Target, a bacterial alpha-galactosidase/6-phospho-beta-glucosidase of glycosyl hydrolase family 4 (possibly a single domain): MTKFSVVVAGGGSTFTPGIVLMLLVNQDRFPLRALKFYDNDGARQEVIAEACKVILKEKAPDIAFSYTTDPEVAFSDVDFVMAHIRVGKYPMRETG

Starting binder, a 126-residue nanobody: QVQLQESGGGLVQAGGSLRLSCAASERILSRVAVGWFRQGPGKEREFAAAILLSANRTYYADSVKGRFTISRDNDKNTVYLQMNSLKPDDTAVYYCAADKFLSVKDIDRPSEYDYWGQGTQVTVSS

Here is the predicted structure of the unmutated complex.
Amino acid sequence: MTKFSVVVAGGGSTFTPGIVLMLLVNQDRFPLRALKFYDNDGARQEVIAEACKVILKEKAPDIAFSYTTDPEVAFSDVDFVMAHIRVGKYPMRETG
Amino acid sequence: QVQLQESGGGLVQAGGSLRLSCAASERILSRVAVGWFRQGPGKEREFAAAILLSANRTYYADSVKGRFTISRDNDKNTVYLQMNSLKPDDTAVYYCAADKFLSVKDIDRPSEYDYWGQGTQVTVSS
Repeated sequence: MTKFSVVVAGGGSTFTPGIVLMLLVNQDRFPLRALKFYDNDGARQEVIAEACKVILKEKAPDIAFSYTTDPEVAFSDVDFVMAHIRVGKYPMRETG
Repeated sequence: QVQLQESGGGLVQAGGSLRLSCAASERILSRVAVGWFRQGPGKEREFAAAILLSANRTYYADSVKGRFTISRDNDKNTVYLQMNSLKPDDTAVYYCAADKFLSVKDIDRPSEYDYWGQGTQVTVSS
């Protein structure tokens, strides 16, 4: 089965942990090989990303996880981009 | 649970070259990064080079930039460190390390890597 690489754009958002949990509960239908966060605000992102790293190490240790402020790194080898548009809804867009 | 094994170390005269290999027991592409670190006599372990595997982006310490090149062969689950123009100051045990969870800004920090090889000795004679 093909596993997907996803980047969360705006990874420093307080909604990002909820996006991560939603992705984890849907792994049967949307399996992940990699999850990345991108945000231009590195300090804000670090707080959120370090918390999510703990969750991912415990719940999904086979998913590669990284975070960066460099968009070239973030959007390399990515199948889908998730960006927060509205409260309570998380759109997903195919890249490439 | 990845196991890493370095090879290719040895004795070389200054100005010479060596290629180190880091072979992984599992698919290297399942990692975010592979890094090379080195520890000289009486010194702390220091960063030499790293590669972000998905982006194929490389990073080098200032002391080795232009002389060392990191590369990979996904089919062999191996990362290489080509070391040219070697100097006596390059004498060290060289370790490869890998991580699946990484802050990209901290790619040069040993504390960010969970899996380490046992090291290979490089000795550069003057």

The site centred on a target strand, A64 to T68. The binder's CDR3 loop paired with it through backbone hydrogen bonds, while binder F101 lay against target K53, L56, K57, P61 and F65. CDR2 covered target V73 on a nearby helix, and salt bridges flanked these contacts.

Residues are numbered sequentially along each chain, without an antibody numbering scheme. The structures and binding effects described here, however plausible, were computed rather than measured.

## Design 1: S30A/V32L/R57K

Predicted binding under S30A/V32L/R57K was impaired relative to the starting binder. In CDR2, R57 had formed salt bridges with target D70 and E72, whereas lysine reached only D70. In CDR1, L32 added contact with target F65, and A30 lost a glancing touch on target A64. Arginine's broader charged group may have suited the paired acids better, though its effect was not isolated.

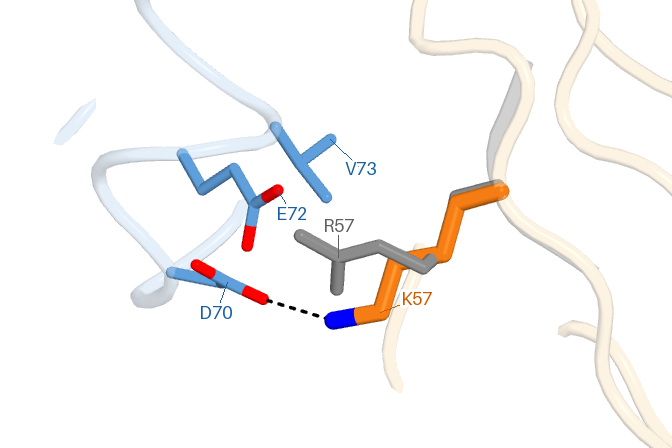
Binder R57K near target D70, E72 and V73, with the old side chain gray, the new one orange and target residues blue. In every panel, a dashed line is a polar contact in that particular model; the text follows the consensus of the predictions, so the two can differ.

## Design 2: K100N

Introducing K100N left predicted affinity about the same. This CDR3 residue gave up its salt bridge with target D62 but kept its backbone pairing with target F65, and it hydrogen-bonded to the target backbone at P61 and I63 instead of P61 and D62. The charge therefore seemed dispensable. The starting binder remained the best design so far.

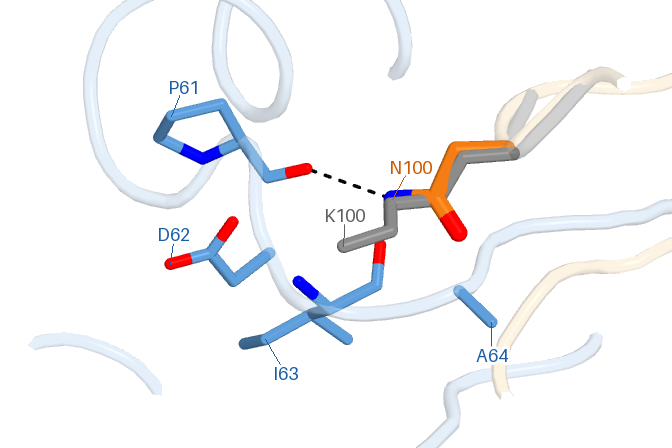
Binder K100N beside target P61, D62, I63 and A64.

## Design 3: R31L/Y59R

The binder carrying R31L/Y59R was predicted to outperform the best design so far. Position 31 in CDR1 had no lasting target contact before or after, and position 59 in CDR2 lost a faint one with target V73. Binder K100 also lost its salt bridge with target D62, so the contacts did not explain the gain. Both replacements were carried forward.

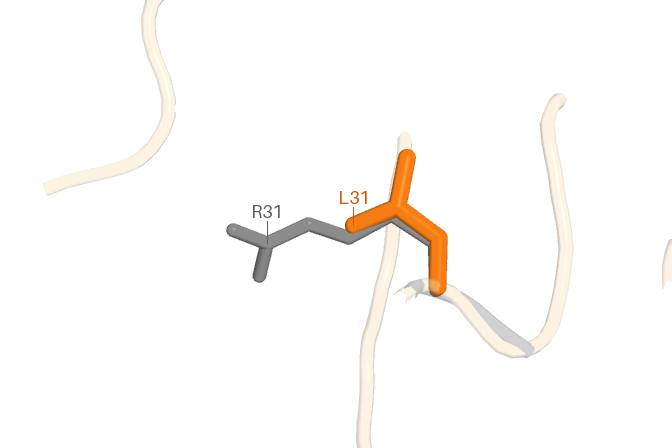
Binder R31L, with no target residue close enough to draw.

## Design 4: K100R/F101Y

Against the best design so far, the K100R/F101Y variant lost on predicted affinity. Binder R100 kept the backbone bond with target F65, while Y101 retained the phenylalanine's packing and added a hydrogen bond to the backbone of target P61. Burying a hydroxyl can cost more than its new bond repays, but the arginine could equally have been responsible.

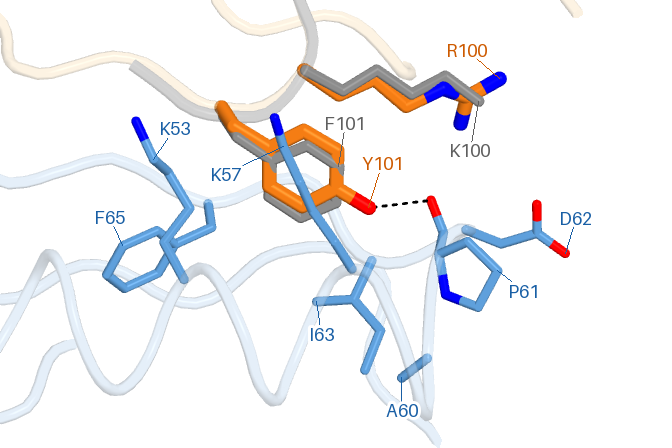
Binder K100R/F101Y among target K53, K57, P61, D62 and F65.

## Design 5: S103W/E112S/D114P

Modelled binding under S103W/E112S/D114P was severely impaired, and the binder could not be placed reliably. In CDR3, S103 had rested on target Y67, E112 had sat near the like-charged target E50, and D114 had paired with target K57. Any relief from charge repulsion was perhaps outweighed by tryptophan's bulk or proline's constraint on the loop.

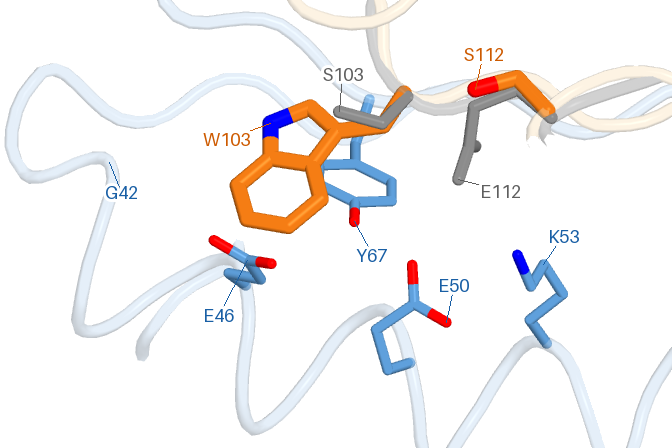
Binder S103W/E112S laid onto the earlier design's pose, near target E46, E50, K53 and Y67.

## Design 6: S54A/V104F

Introducing S54A/V104F sharply lowered predicted affinity and left no trustworthy model of the complex. Binder S54 in CDR2 had touched target D77. Binder V104 in CDR3 had bonded to the backbone of target Y67 while nestling against Y67, T68 and V73. A ring may have been too large there, although this pair alone could not establish that.

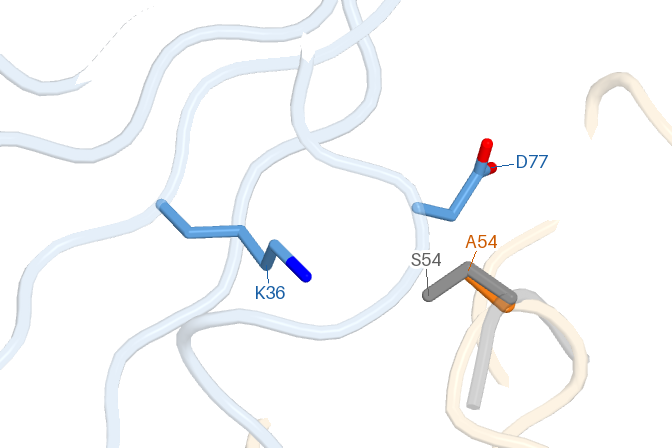
Binder S54A laid onto the earlier design's pose, near target K36 and D77.

## Design 7: V104Y

The binder carrying V104Y fell far short of the best design so far in predicted binding. Its position on the target was again uncertain, this time after a single replacement. Valine is compact and favors an extended backbone, so it probably fitted beside the target strand in a way that an aromatic side chain could not.

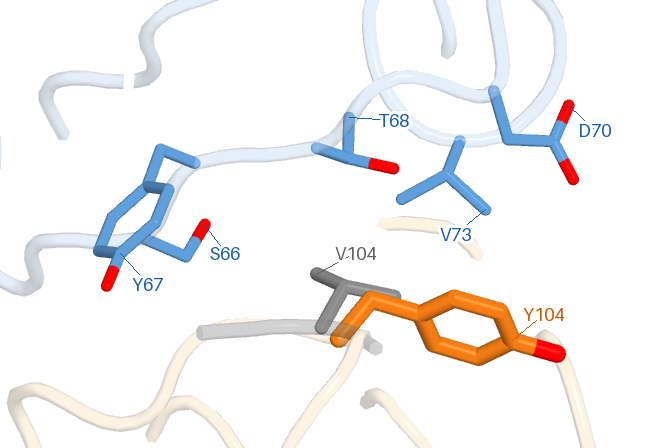
Binder V104Y with target S66, Y67, T68, D70 and V73.

## Design 8: L29S/L52I/S103A

Against the best design so far, the L29S/L52I/S103A variant won on predicted affinity. Position 29 in CDR1 stayed off the target, while binder I52 and A103 kept their predecessors' contacts with target V73 and Y67, respectively. Elsewhere, binder S54 gained a hydrogen bond to target K36 and binder E112 a salt bridge with target K53, though binder V104 slipped off target V73. Small changes in shape may have let the loops settle better. All three replacements were carried forward, with no way to divide the credit.

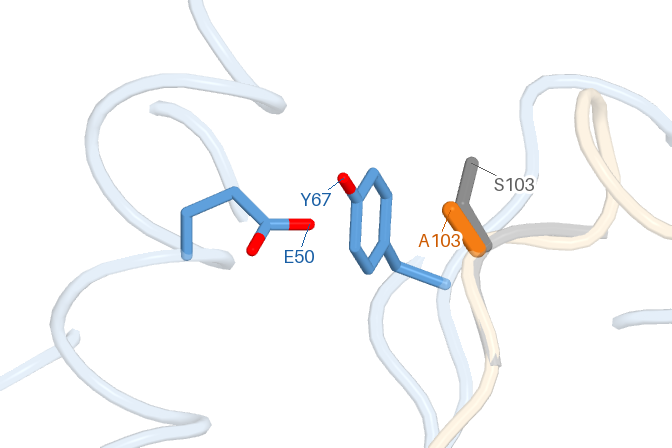
Binder S103A beside target E50 and Y67.

## Design 9: L102Y

Predicted binding under L102Y was greatly impaired, and no dependable arrangement of the complex emerged. Binder L102 had occupied the middle of the paired CDR3 segment, bonding to the backbone of target F65 and Y67. Tyrosine has the same backbone groups, so its larger, more polar side chain presumably disturbed their alignment.

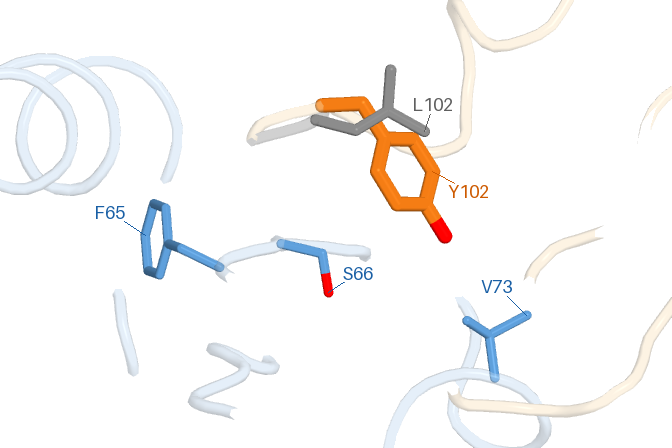
Binder L102Y with target F65, S66 and V73.

## Design 10: A55T

Introducing A55T lowered predicted affinity by a wide margin. The CDR2 alanine had sat snugly on target V73, whereas threonine only grazed target E72, V73 and S76. The neighboring binder S54 also lost its bond to target K36. There appeared to be room for little more than a methyl group.

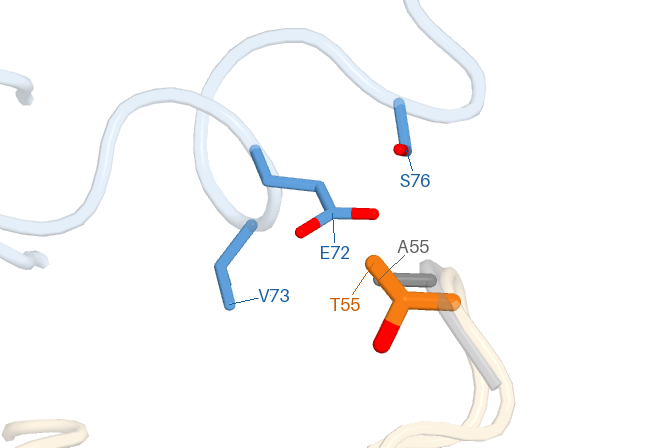
Binder A55T facing target E72, V73 and S76.

## Design 11: D99N

The binder carrying D99N outperformed the best design so far in computed binding. Neither residue at this CDR3 position held a steady target contact. Binder K100 regained its salt bridge with target D62, while binder V32 lost contact with target S66 and binder D114 with target K57. Removing a negative charge beside K100 may have freed that lysine to engage the target. D99N was carried forward.

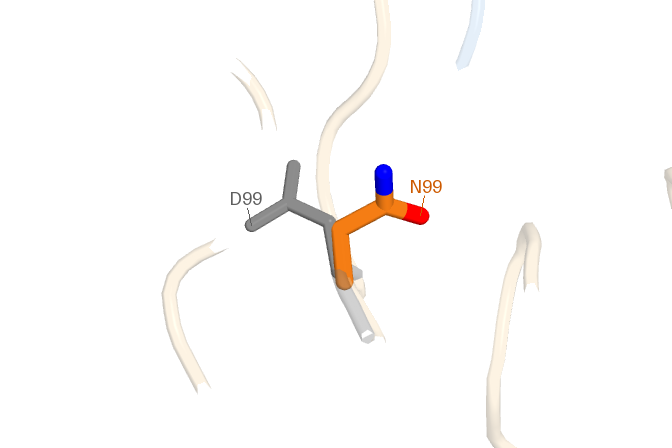
Binder D99N, with no target residue near enough to appear.

## Design 12: N99D/A103S

Against the best design so far, the N99D/A103S variant lost on predicted affinity. Binder S103 still lay on target Y67, and the contacts of binder V32 with target S66 and binder D114 with target K57 returned. Undoing D99N could have accounted for the loss by itself, so the separate value of A103 remained unresolved.

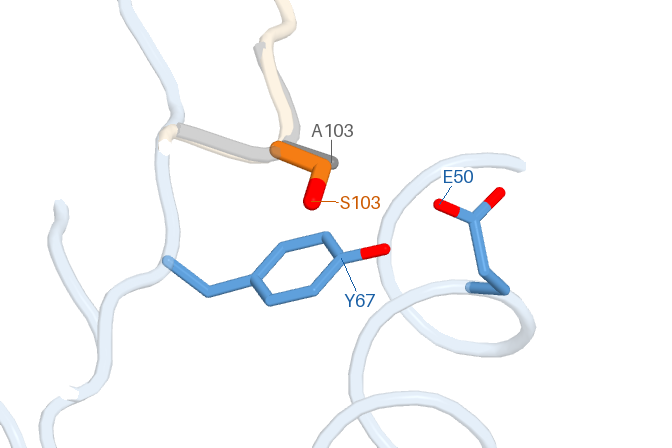
Binder A103S beside target E50 and Y67.

## Design 13: A55Y/L102V

Computed binding under A55Y/L102V was strongly impaired. Binder Y55 spread over target E72, V73 and S76 and hydrogen-bonded to E72, while binder V102 preserved the backbone pairing. However, binder V32, S54 and K100 lost their respective contacts with target A64, K36 and D62. The large ring may have won local contacts at the expense of overall fit, though L102V could also have contributed.

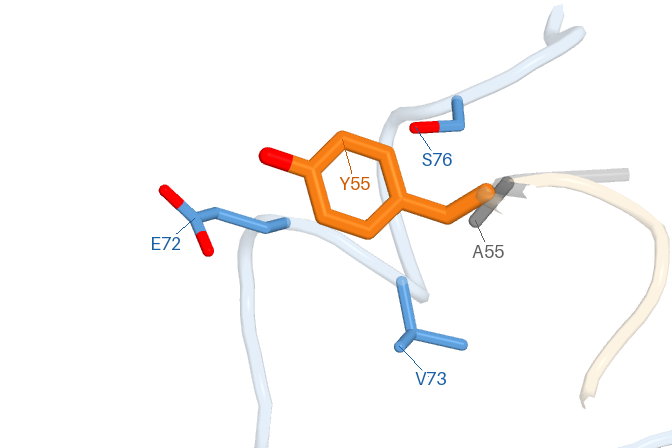
Binder A55Y facing target E72, V73 and S76.

## Design 14: S30Y/V104L

Introducing S30Y/V104L lowered the binder's expected affinity. Y30 in CDR1 reached target R33. Binder L104 kept its backbone bond with target Y67, but its packing shifted from target Y67 and T68 to S66, T68 and V73. This was consistent with a preference for valine, although the two replacements were not separated.

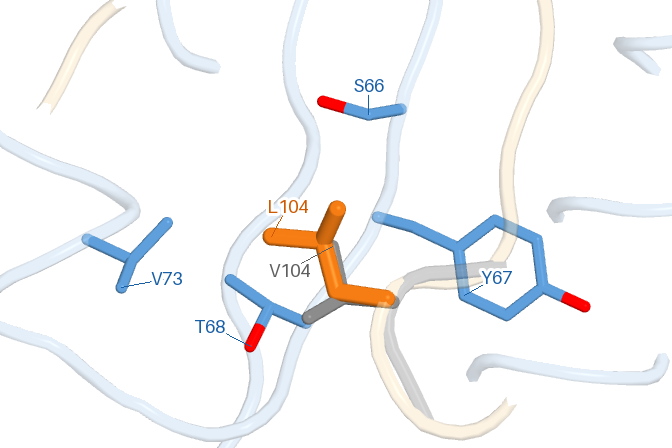
Binder V104L with target S66, Y67, T68 and V73.

## Design 15: K100F

The binder carrying K100F was predicted to bind far less well than the best design so far. It also docked differently, with F100 meeting target A83 and R86 instead of the lysine's partners, D62 and F65. Since asparagine had been tolerated earlier, the hydrophobic ring was a likelier cause than the missing charge alone.

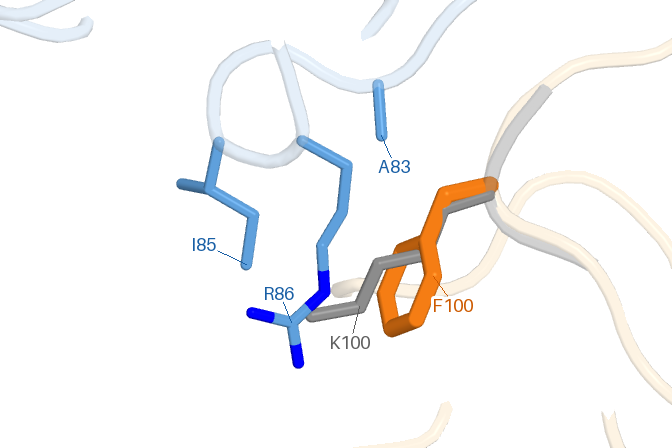
Binder K100F near target A83, I85 and R86, with the old binder laid onto the new pose.

## Design 16: V32I/V104F

Against the best design so far, the V32I/V104F variant lost heavily on predicted affinity. Binder I32 added contacts with target F65 and S66, while binder F104 kept its backbone bond to target Y67 but no longer packed against it. Binder I52, S54 and K100 lost their respective contacts with target V73, K36 and D62. As in earlier designs, bulk at position 104 was a plausible cause.

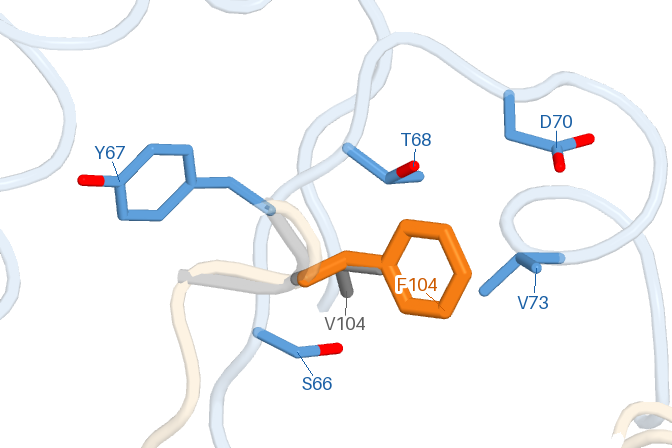
Binder V104F with target S66, Y67, T68, D70 and V73.

## Design 17: V32L/A55I

Predicted binding under V32L/A55I was severely impaired. Binder L32 extended from target A64 onto F65 and S66, and binder I55 still met target V73. Binder S54 switched its hydrogen bond from target K36 to S76, while binder R57 and K100 lost contacts with target V73 and D62, respectively. Either enlarged side chain might have nudged the loops out of place.

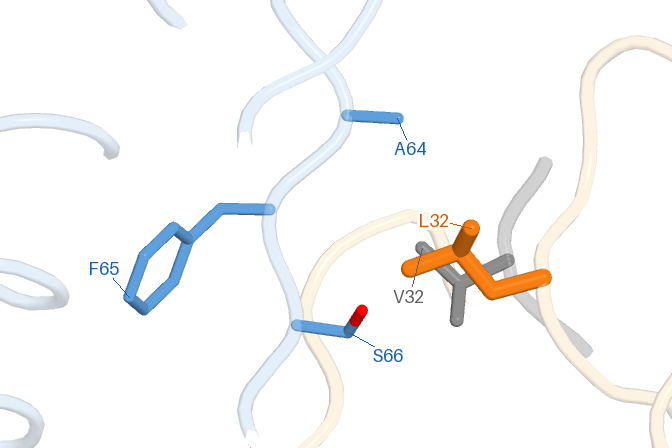
Binder V32L over target A64, F65 and S66.

## The final design

The best design overall was design 11, which carried L29S/R31L/L52I/Y59R/D99N/S103A. It was predicted to bind far better than the starting nanobody, and its interface was modelled with confidence.

Final sequence: QVQLQESGGGLVQAGGSLRLSCAASERISSLVAVGWFRQGPGKEREFAAAIILSANRTRYADSVKGRFTISRDNDKNTVYLQMNSLKPDDTAVYYCAANKFLAVKDIDRPSEYDYWGQGTQVTVSS

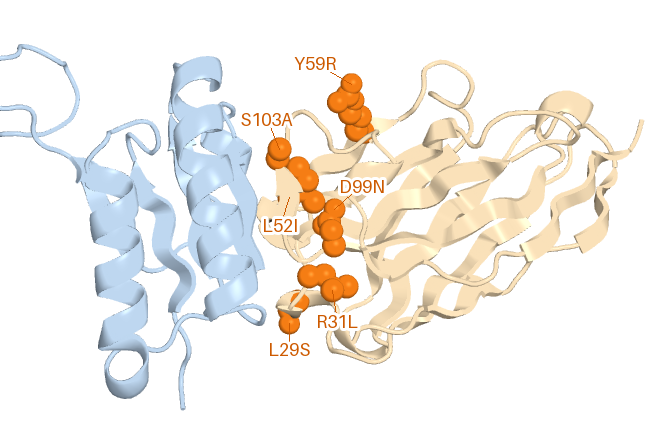
The whole final complex, with the target pale blue, the binder pale orange and side chains that differ from the start as orange spheres.

## What the predictions favored

The predictions favored a CDR3 that paired with the target strand at F65 and Y67 through the backbones of binder K100, L102 and V104. The preferred side chains were a polar one at 100, phenylalanine at 101 against the target helix and loop, leucine at 102, a small one at 103 and valine at 104. Around this core, binder I52 and a small A55 covered target V73, binder V32 lay on target A64, and binder S54 bonded to target K36. Positive charges met the target's acids, with binder R57 at D70 and E72 and binder K105 at E46.

The gains came with modest replacements at the interface or changes outside it, of which only D99N was tested alone. The clearest things to avoid were aromatic rings at binder positions 100, 102 and 104 and side chains larger than alanine at 55. Enlarging position 32 or 103 also fared poorly, though only in combinations. On this target, the predictions favored preserving the close backbone fit over adding contacts with bigger side chains.